Engineer: How does a nanobody grip a site where greasy leucine, isoleucine and valine side chains lie among charged residues and backbone groups that need polar partners? The target is a clan AA aspartic protease from the TACK group, possibly just one domain of it.

Target sequence: MLKLKIRVCKESRCAEVLGIANSGFIGEEPEILLPQNIVRFVLGEEFSTILVERVLADGSKILMPKSVEVLDVYAVAEDRVVGPVQSHAYVSSGGLTLLNDKLLSGLRISIIDPGEGLWCFRDELGLKVRKGY

Starting nanobody: EVQLVESGGGLVQPGGSLRLSCTASGMISGLQFMGWYRQAPGNQRELAATILNEGLIRYADSVKGRFTISRDKNTVYLQMNSLKPEDTAVYYCHLLVVTRRGEQLHYWGQGTQVTVSS

Modelled complex:
């Protein structure tokens, strides 16, 4: 499992969380699944959402709240911070943070070995390997 | 000790092709990036292409569509097509090994000259 330190911000309100990078979460634009308490802190207690239909792996369909506003998302490493990438948030009833494929691409993240938690930024491929959390 | 032996460089006309090969002697367990960096006179060494084991590949923007990297066990190949005078450089084989203890070990070949001249 690859977990990355992620900073999510709206204006001056920021939170840092560990996000799962290899969940199979895909979309047409940058998207992040966040716990409700994190979204409330960053976007405010009464943030606006729309319901979006998502198809699960077993073919079943669910409705998920998706933020109307975008968040600024950053990848935070020991020696650098990459971002922002503007992303909508899906609100999780659980405690997980998931990064979709377009968000990972925007953050210039390369997954090297997801089982060992190895990754790098795109400009580091072949030169530096980082370990996730 | 790991050693890298390059071959396949030479003189070619613009639009021509060359195929570089590099064989790593020695066995090191772990993740391995093998690839090619190039250095023209007066410039810094820059990536041309790299491949993780036999999967993840990266090319420099300046060579995309013209160069193809491939790997067979301990040998990496760089097929260079549609060569331009700007590709003139010493090409160095490079190996990055990530050991099970997390060490990142870099190895470099001696380099092979590629000259593209009309």
């Amino acid at each position: 499992m690859l977990k990355l330190k992620i900073r999510v911000c709206k204006e001056s309100r920021c939170a840092e969380v560990l996000g799962i990078a290899n969940s199979g979460f895909i979309g047409e634009e940058p998207e992040i699944l966040l716990p409700q308490n994190i979204v409330r802190f960053v976007l405010g207690e009464e943030f606006s959402t729309i319901l979006v239909e998502r198809v699960l792996a077993d073919g079943s369909k669910i409705l998920m709240p998706k933020s109307v506003e975008v968040l600024d998302v950053y990848a935070v490493a020991e020696d650098r911070v990459v971002g922002p990438v503007q992303s909508h948030a899906y609100v999780s009833s659980g405690g997980l943070t998931l990064l979709n494929d377009k968000l990972l691409s925007g953050l210039r993240i390369s997954i090297i070995d997801p089982g060992e938690g190895l990754w790098c930024f795109r400009d580091e491929l072949g030169l530096k390997v980082r370990k996730g959390y | 000790e790991v050693q890298l032996v390059e071959s396949g460089g030479g003189l070619v006309q613009p639009g021509g092709s060359l195929r570089l090969s590099c064989t790593a002697s020695g066995m090191i367990s772990g993740l391995q990036f093998m690839g090619w960096y190039r250095q023209a006179p007066g410039n810094q060494r820059e990536l041309a292409a790299t491949i993780l084991n036999e999967g993840l590949i990266r090319y420099a923007d300046s060579v995309k569509g013209r160069f193809t990297i491939s790997r067979d066990k301990n040998t990496v190949y760089l097929q260079m097509n549609s060569l331009k005078p700007e590709d003139t450089a010493v090409y160095y084989c490079h190996l990055l090994v990530v050991t099970r203890r997390g060490e990142q070990l870099h190895y470099w070949g001696q380099g092979t000259q590629v000259t593209v001249s009309s």

Analyst: All structures and binding changes here are computed predictions, not observations. Numbering is sequential along each chain, with no antibody scheme. Replacements are always in the binder, and each variant is compared with the parent sequence, the best design so far.

Engineer: Leu52 in CDR2 only grazes target Ile112. Does Leu52 to Pro improve binding?

Analyst: No, predicted binding declines, and no reliable pose emerges. Proline restricts the backbone and lacks an amide hydrogen, so it may distort CDR2.

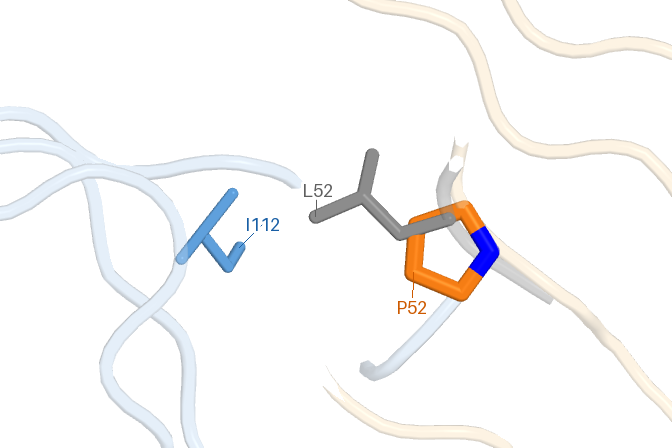
Leu52 to Pro, laid onto the parent's pose near Ile112, with the old side chain gray, the new one orange and target residues blue. Dashes in these pictures mark polar contacts in a single prediction; only those that persist from model to model count as bonds in the text.

Engineer: Leu96 in CDR3 rests against target Gly126 and Leu127. Is a variant combining Leu52 to Arg with Leu96 to Gln a stronger binder?

Analyst: No, it is predicted to be weaker, with an uncertain pose. Both replacements put polar groups at nonpolar contacts, and either could be responsible.

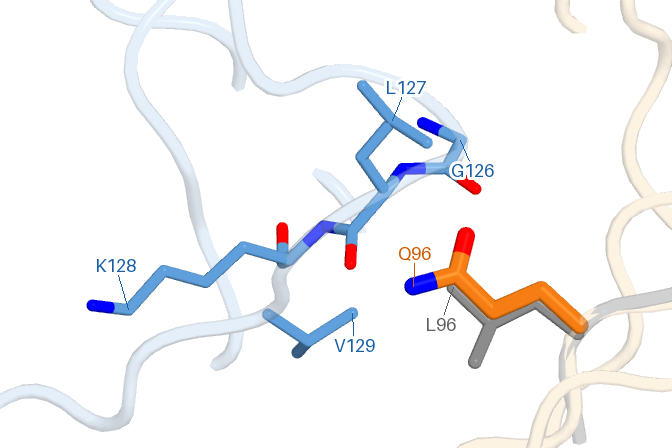
Leu96 to Gln, laid onto the parent's pose beside target residues Gly126 to Val129.

Engineer: Would Leu96 to Thr alone, at that same contact, bind better or worse?

Analyst: Worse, in the prediction, and its placement is unclear. Threonine is shorter and more polar, so it probably covers the target loop less well.

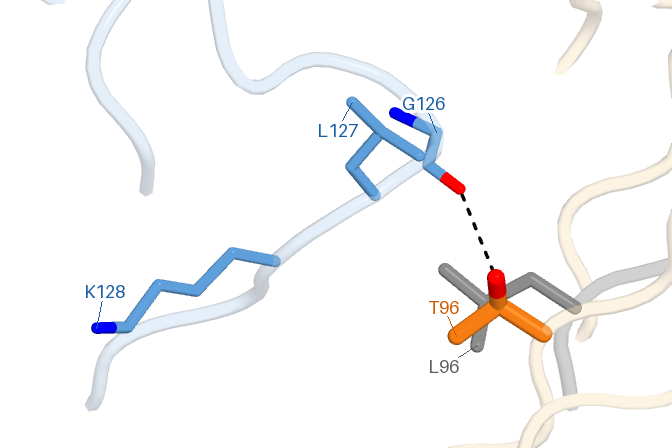
Leu96 to Thr beside target Gly126, Leu127 and Lys128.

Engineer: Phe33 in CDR1 lies against target Ile112, Leu125 and Gly126. How does Phe33 to Glu compare with the parent sequence?

Analyst: Its predicted affinity falls short, with no dependable pose. Burying a carboxylate against this nonpolar patch would shed water without gaining a charged partner.

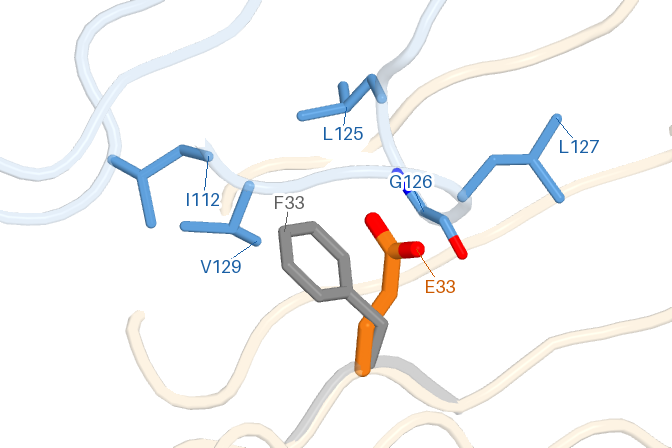
Phe33 to Glu, laid onto the parent's pose near target Ile112, Leu125 and Gly126.

Engineer: Arg58 in CDR2 hydrogen-bonds to the backbone of target Asp123 and contacts that residue and Leu125. Does Arg58 to Glu improve binding?

Analyst: No, computed binding declines and the pose is unresolved. Glutamate cannot donate that hydrogen bond, and Asp123 may repel it.

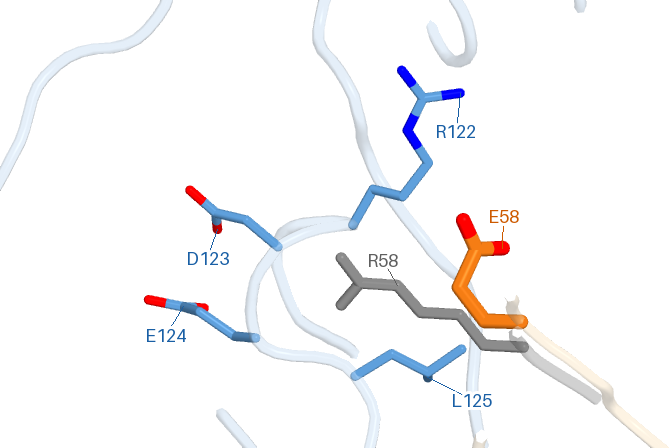
Arg58 to Glu beside target residues Arg122 to Leu125.

Engineer: His106 in CDR3 leans on target Leu127. Is the His106 to Phe variant stronger?

Analyst: No, it is expected to be weaker, and has no trustworthy pose. Phenylalanine would seem to suit a leucine neighbor, so the contacts do not explain this.

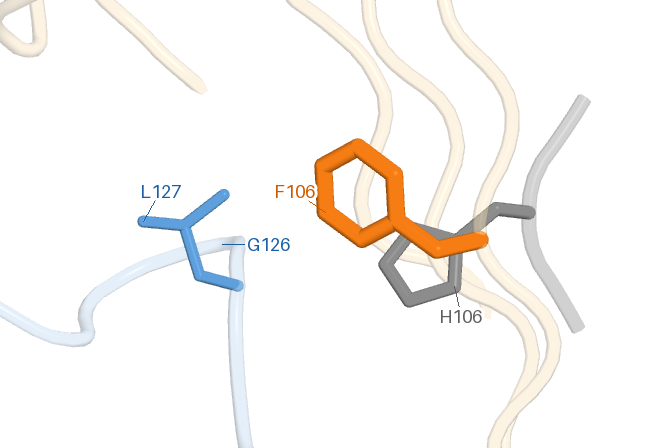
His106 to Phe beside target Gly126 and Leu127.

Engineer: Gln104 in CDR3 touches target Val129 and hydrogen-bonds to its backbone. Would Gln104 to Trp, together with Arg58 to His at the Asp123 contact, bind better or worse?

Analyst: Worse, as modelled, without a settled pose. Histidine has less reach than arginine, and tryptophan swaps an amide for a bulky ring. Either backbone hydrogen bond could be lost.

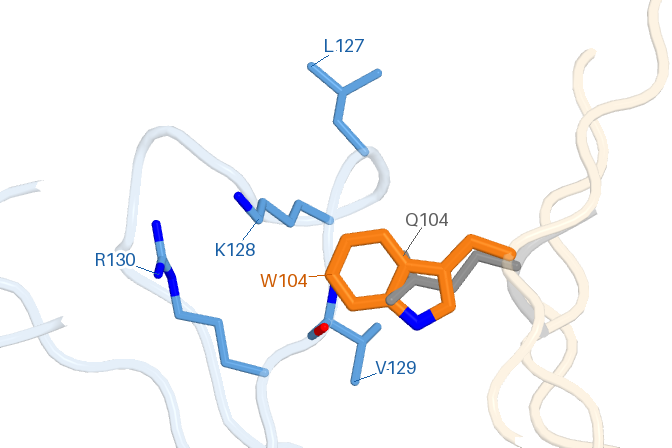
Gln104 to Trp, laid onto the parent's pose beside target residues Leu127 to Arg130.

Engineer: In CDR2, Thr50 brushes target Leu125 and Gly126, while Leu56 rests on Leu125. How does Thr50 to His with Leu56 to Met compare?

Analyst: It falls short in predicted affinity, and its pose is doubtful. Histidine may crowd the loop, or flexible methionine may fit less snugly; this pairing cannot tell us which.

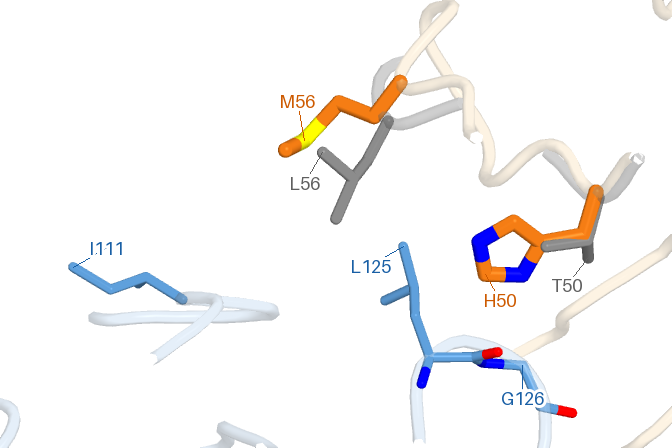
Thr50 to His and Leu56 to Met, laid onto the parent's pose near target Ile111, Leu125 and Gly126.

Engineer: Leu31 in CDR1 sits against target Leu118. Does Leu31 to Val improve binding?

Analyst: Yes, predicted binding improves, and this becomes the parent sequence. Valine only lightly touches target Ile112, Asp113 and Leu118. Tighter packing is therefore no obvious explanation, but a smaller side chain may let the loop settle more comfortably.

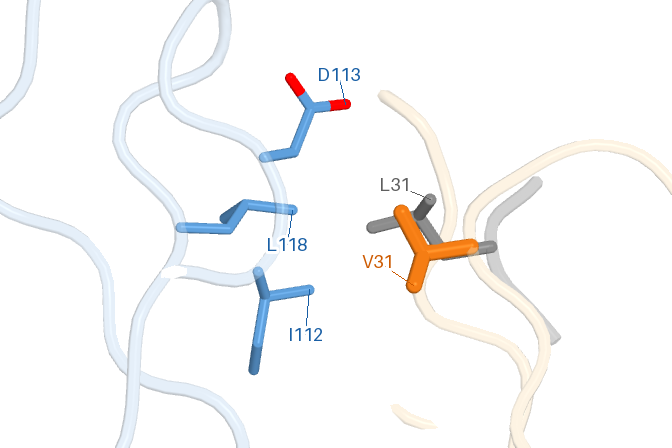
Leu31 to Val near target Ile112, Asp113 and Leu118.

Engineer: Starting from those light contacts, is Val31 to Phe stronger?

Analyst: No, it is predicted to be far weaker, with no credible pose. Valine beats leucine and greatly beats phenylalanine, which suggests that space here is limited.

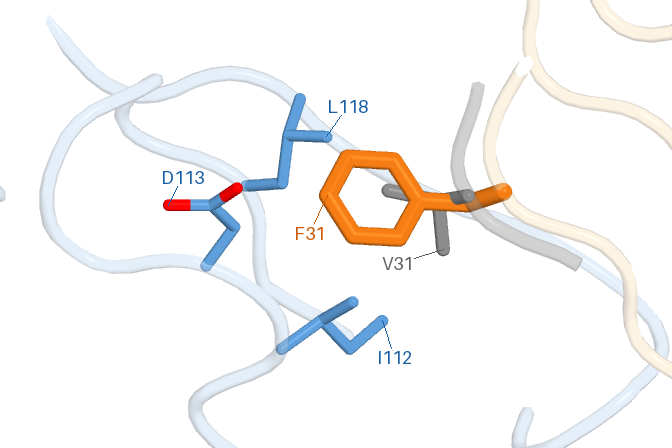
Val31 to Phe near target Ile112, Asp113 and Leu118.

Engineer: Phe33 covers the patch around target Leu125, while Gly55 in CDR2 has no steady target contact. Would Phe33 to Ile with Gly55 to Arg bind better or worse?

Analyst: Better, by prediction, so both are carried forward. Ile33 keeps the Leu125 contact, and Arg55 makes no lasting one. Binder Thr50 shifts from Gly126 to Leu125, Leu52 settles on Ile112, Val98 gains Leu118, and Leu96 loses Leu127. A smaller hydrophobic residue at 33 may allow this repacking, but neither replacement can be credited alone.

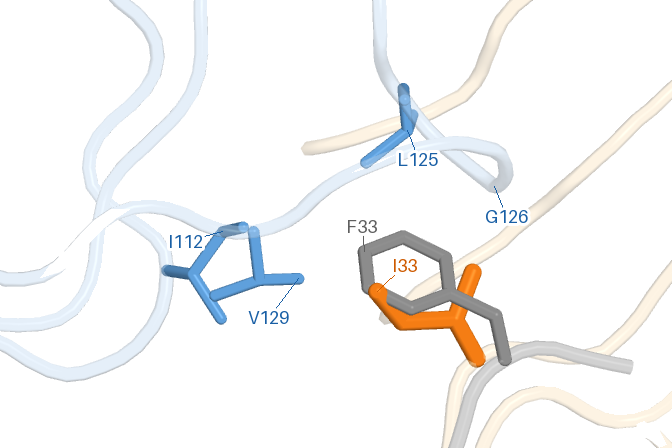
Phe33 to Ile near target Ile112, Leu125, Gly126 and Val129.

Engineer: Leu56 now lies against target Ile112. How does Leu56 to Phe compare?

Analyst: Its expected affinity falls far short, and the pose becomes unreliable. The rigid ring is probably too bulky for the space leucine occupies.

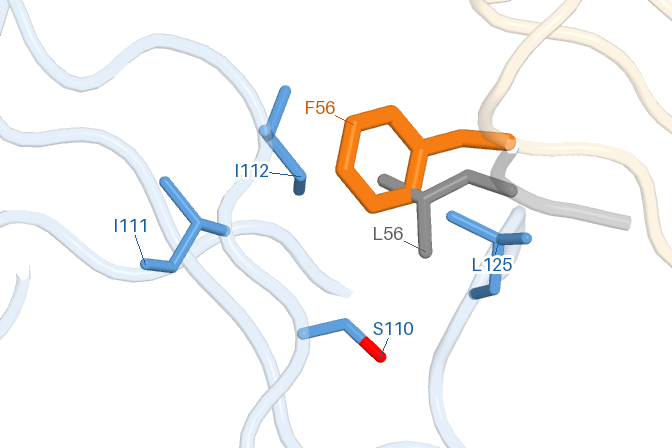
Leu56 to Phe near target Ser110, Ile111, Ile112 and Leu125.

Engineer: Leu52 presses on target Ile112, and Gln104 still bonds to Val129. Does Leu52 to Ile with Gln104 to Asn improve binding?

Analyst: No, predicted binding is on a par, so the parent sequence stays. Ile52 touches Ile112 and Leu125, and Asn104 retains glutamine's interactions. Framework Tyr37 gains a hydrogen bond to the backbone of target Gly126, and Thr50 moves from Leu125 to Gly126. Meanwhile Arg58 loses its packing against Asp123, and Leu96 against Gly126. The gains and losses may cancel.

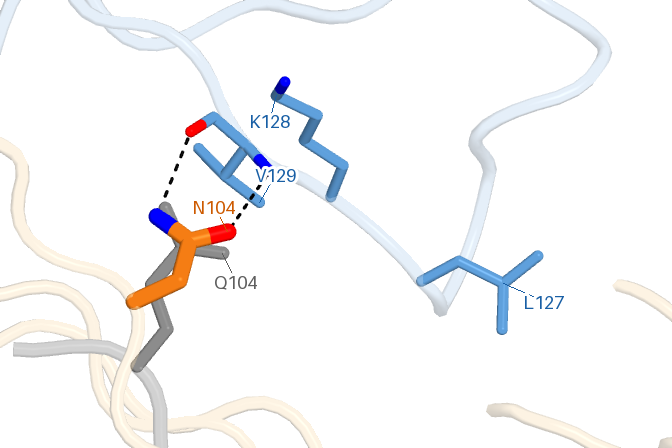
Gln104 to Asn, in the paired variant, beside target Leu127, Lys128 and Val129.

Engineer: Is Gln104 to Asn alone, at that Val129 contact, stronger than the parent sequence?

Analyst: Yes, far stronger in the prediction, and it becomes the parent sequence. Asn104 keeps the Val129 contact and backbone hydrogen bond. Binder Tyr37 again bonds to the Gly126 backbone, Thr50 adds Gly126, and Arg100 meets target Glu116. The shorter amide may draw the partners closer. The comparison also implies that isoleucine at 52 cancels this benefit.

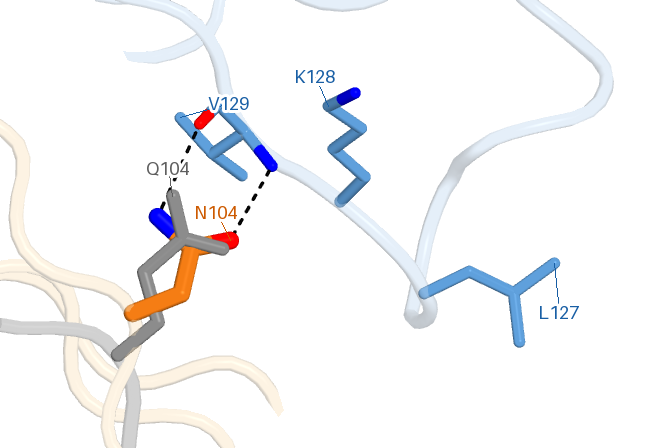
Gln104 to Asn alone, beside target Leu127, Lys128 and Val129.

Engineer: Gly102 in CDR3 skims target Leu118, Val129 and Lys131. Would Gly102 to Leu bind better or worse?

Analyst: Far worse, as computed. Leu102 contacts Lys131 and binder His106 touches Leu127, but Val31 loses target Asp113, and Arg100 loses both its packing on Glu116 and its backbone hydrogen bond to Lys131. Glycine's small size or flexibility probably lets the loop position Arg100.

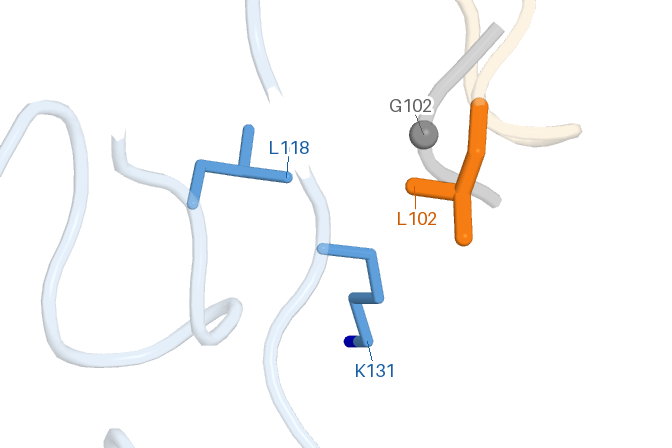
Gly102 to Leu near target Leu118 and Lys131.

Engineer: Which design is best overall?

Analyst: The one carrying Leu31 to Val, Phe33 to Ile, Gly55 to Arg and Gln104 to Asn. It is predicted to bind far better than the start, with a confidently modelled interface.

Final sequence: EVQLVESGGGLVQPGGSLRLSCTASGMISGVQIMGWYRQAPGNQRELAATILNERLIRYADSVKGRFTISRDKNTVYLQMNSLKPEDTAVYYCHLLVVTRRGENLHYWGQGTQVTVSS

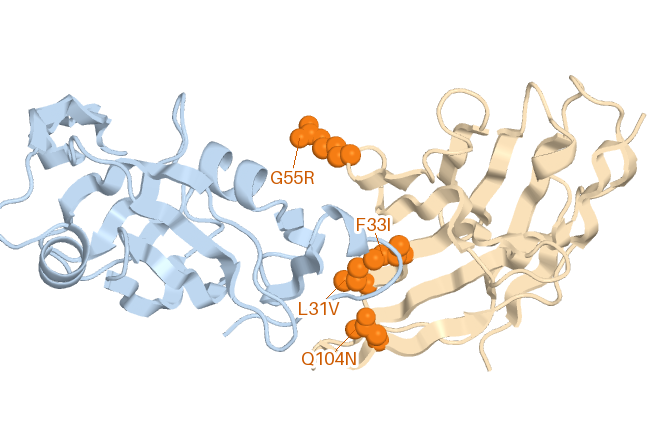
The final complex, with the target pale blue, the binder pale orange and side chains that differ from the start as orange spheres.

Engineer: What does this target want from a binder?

Analyst: The predictions favor modest side chains over its hydrophobic patch: Leu52 on target Ile112, Thr50 on Leu125 and Gly126, Leu96 on Gly126, and Val98 on Leu118 and Val129, with compact Val31 beside Asp113. Polar groups secure the target's backbone, Tyr37 at Gly126, Arg58 at Asp123 and Asn104 at Val129. Binder Arg100 forms a salt bridge with Glu116 and bonds through its own backbone to Lys131.

They favor keeping Leu56, Gly102 and His106, while Ile33 and Arg55 are supported only as a pair. They disfavor phenylalanine at 31, 56 or 106, glutamate at 33 or 58, proline or isoleucine at 52, threonine at 96 and leucine at 102.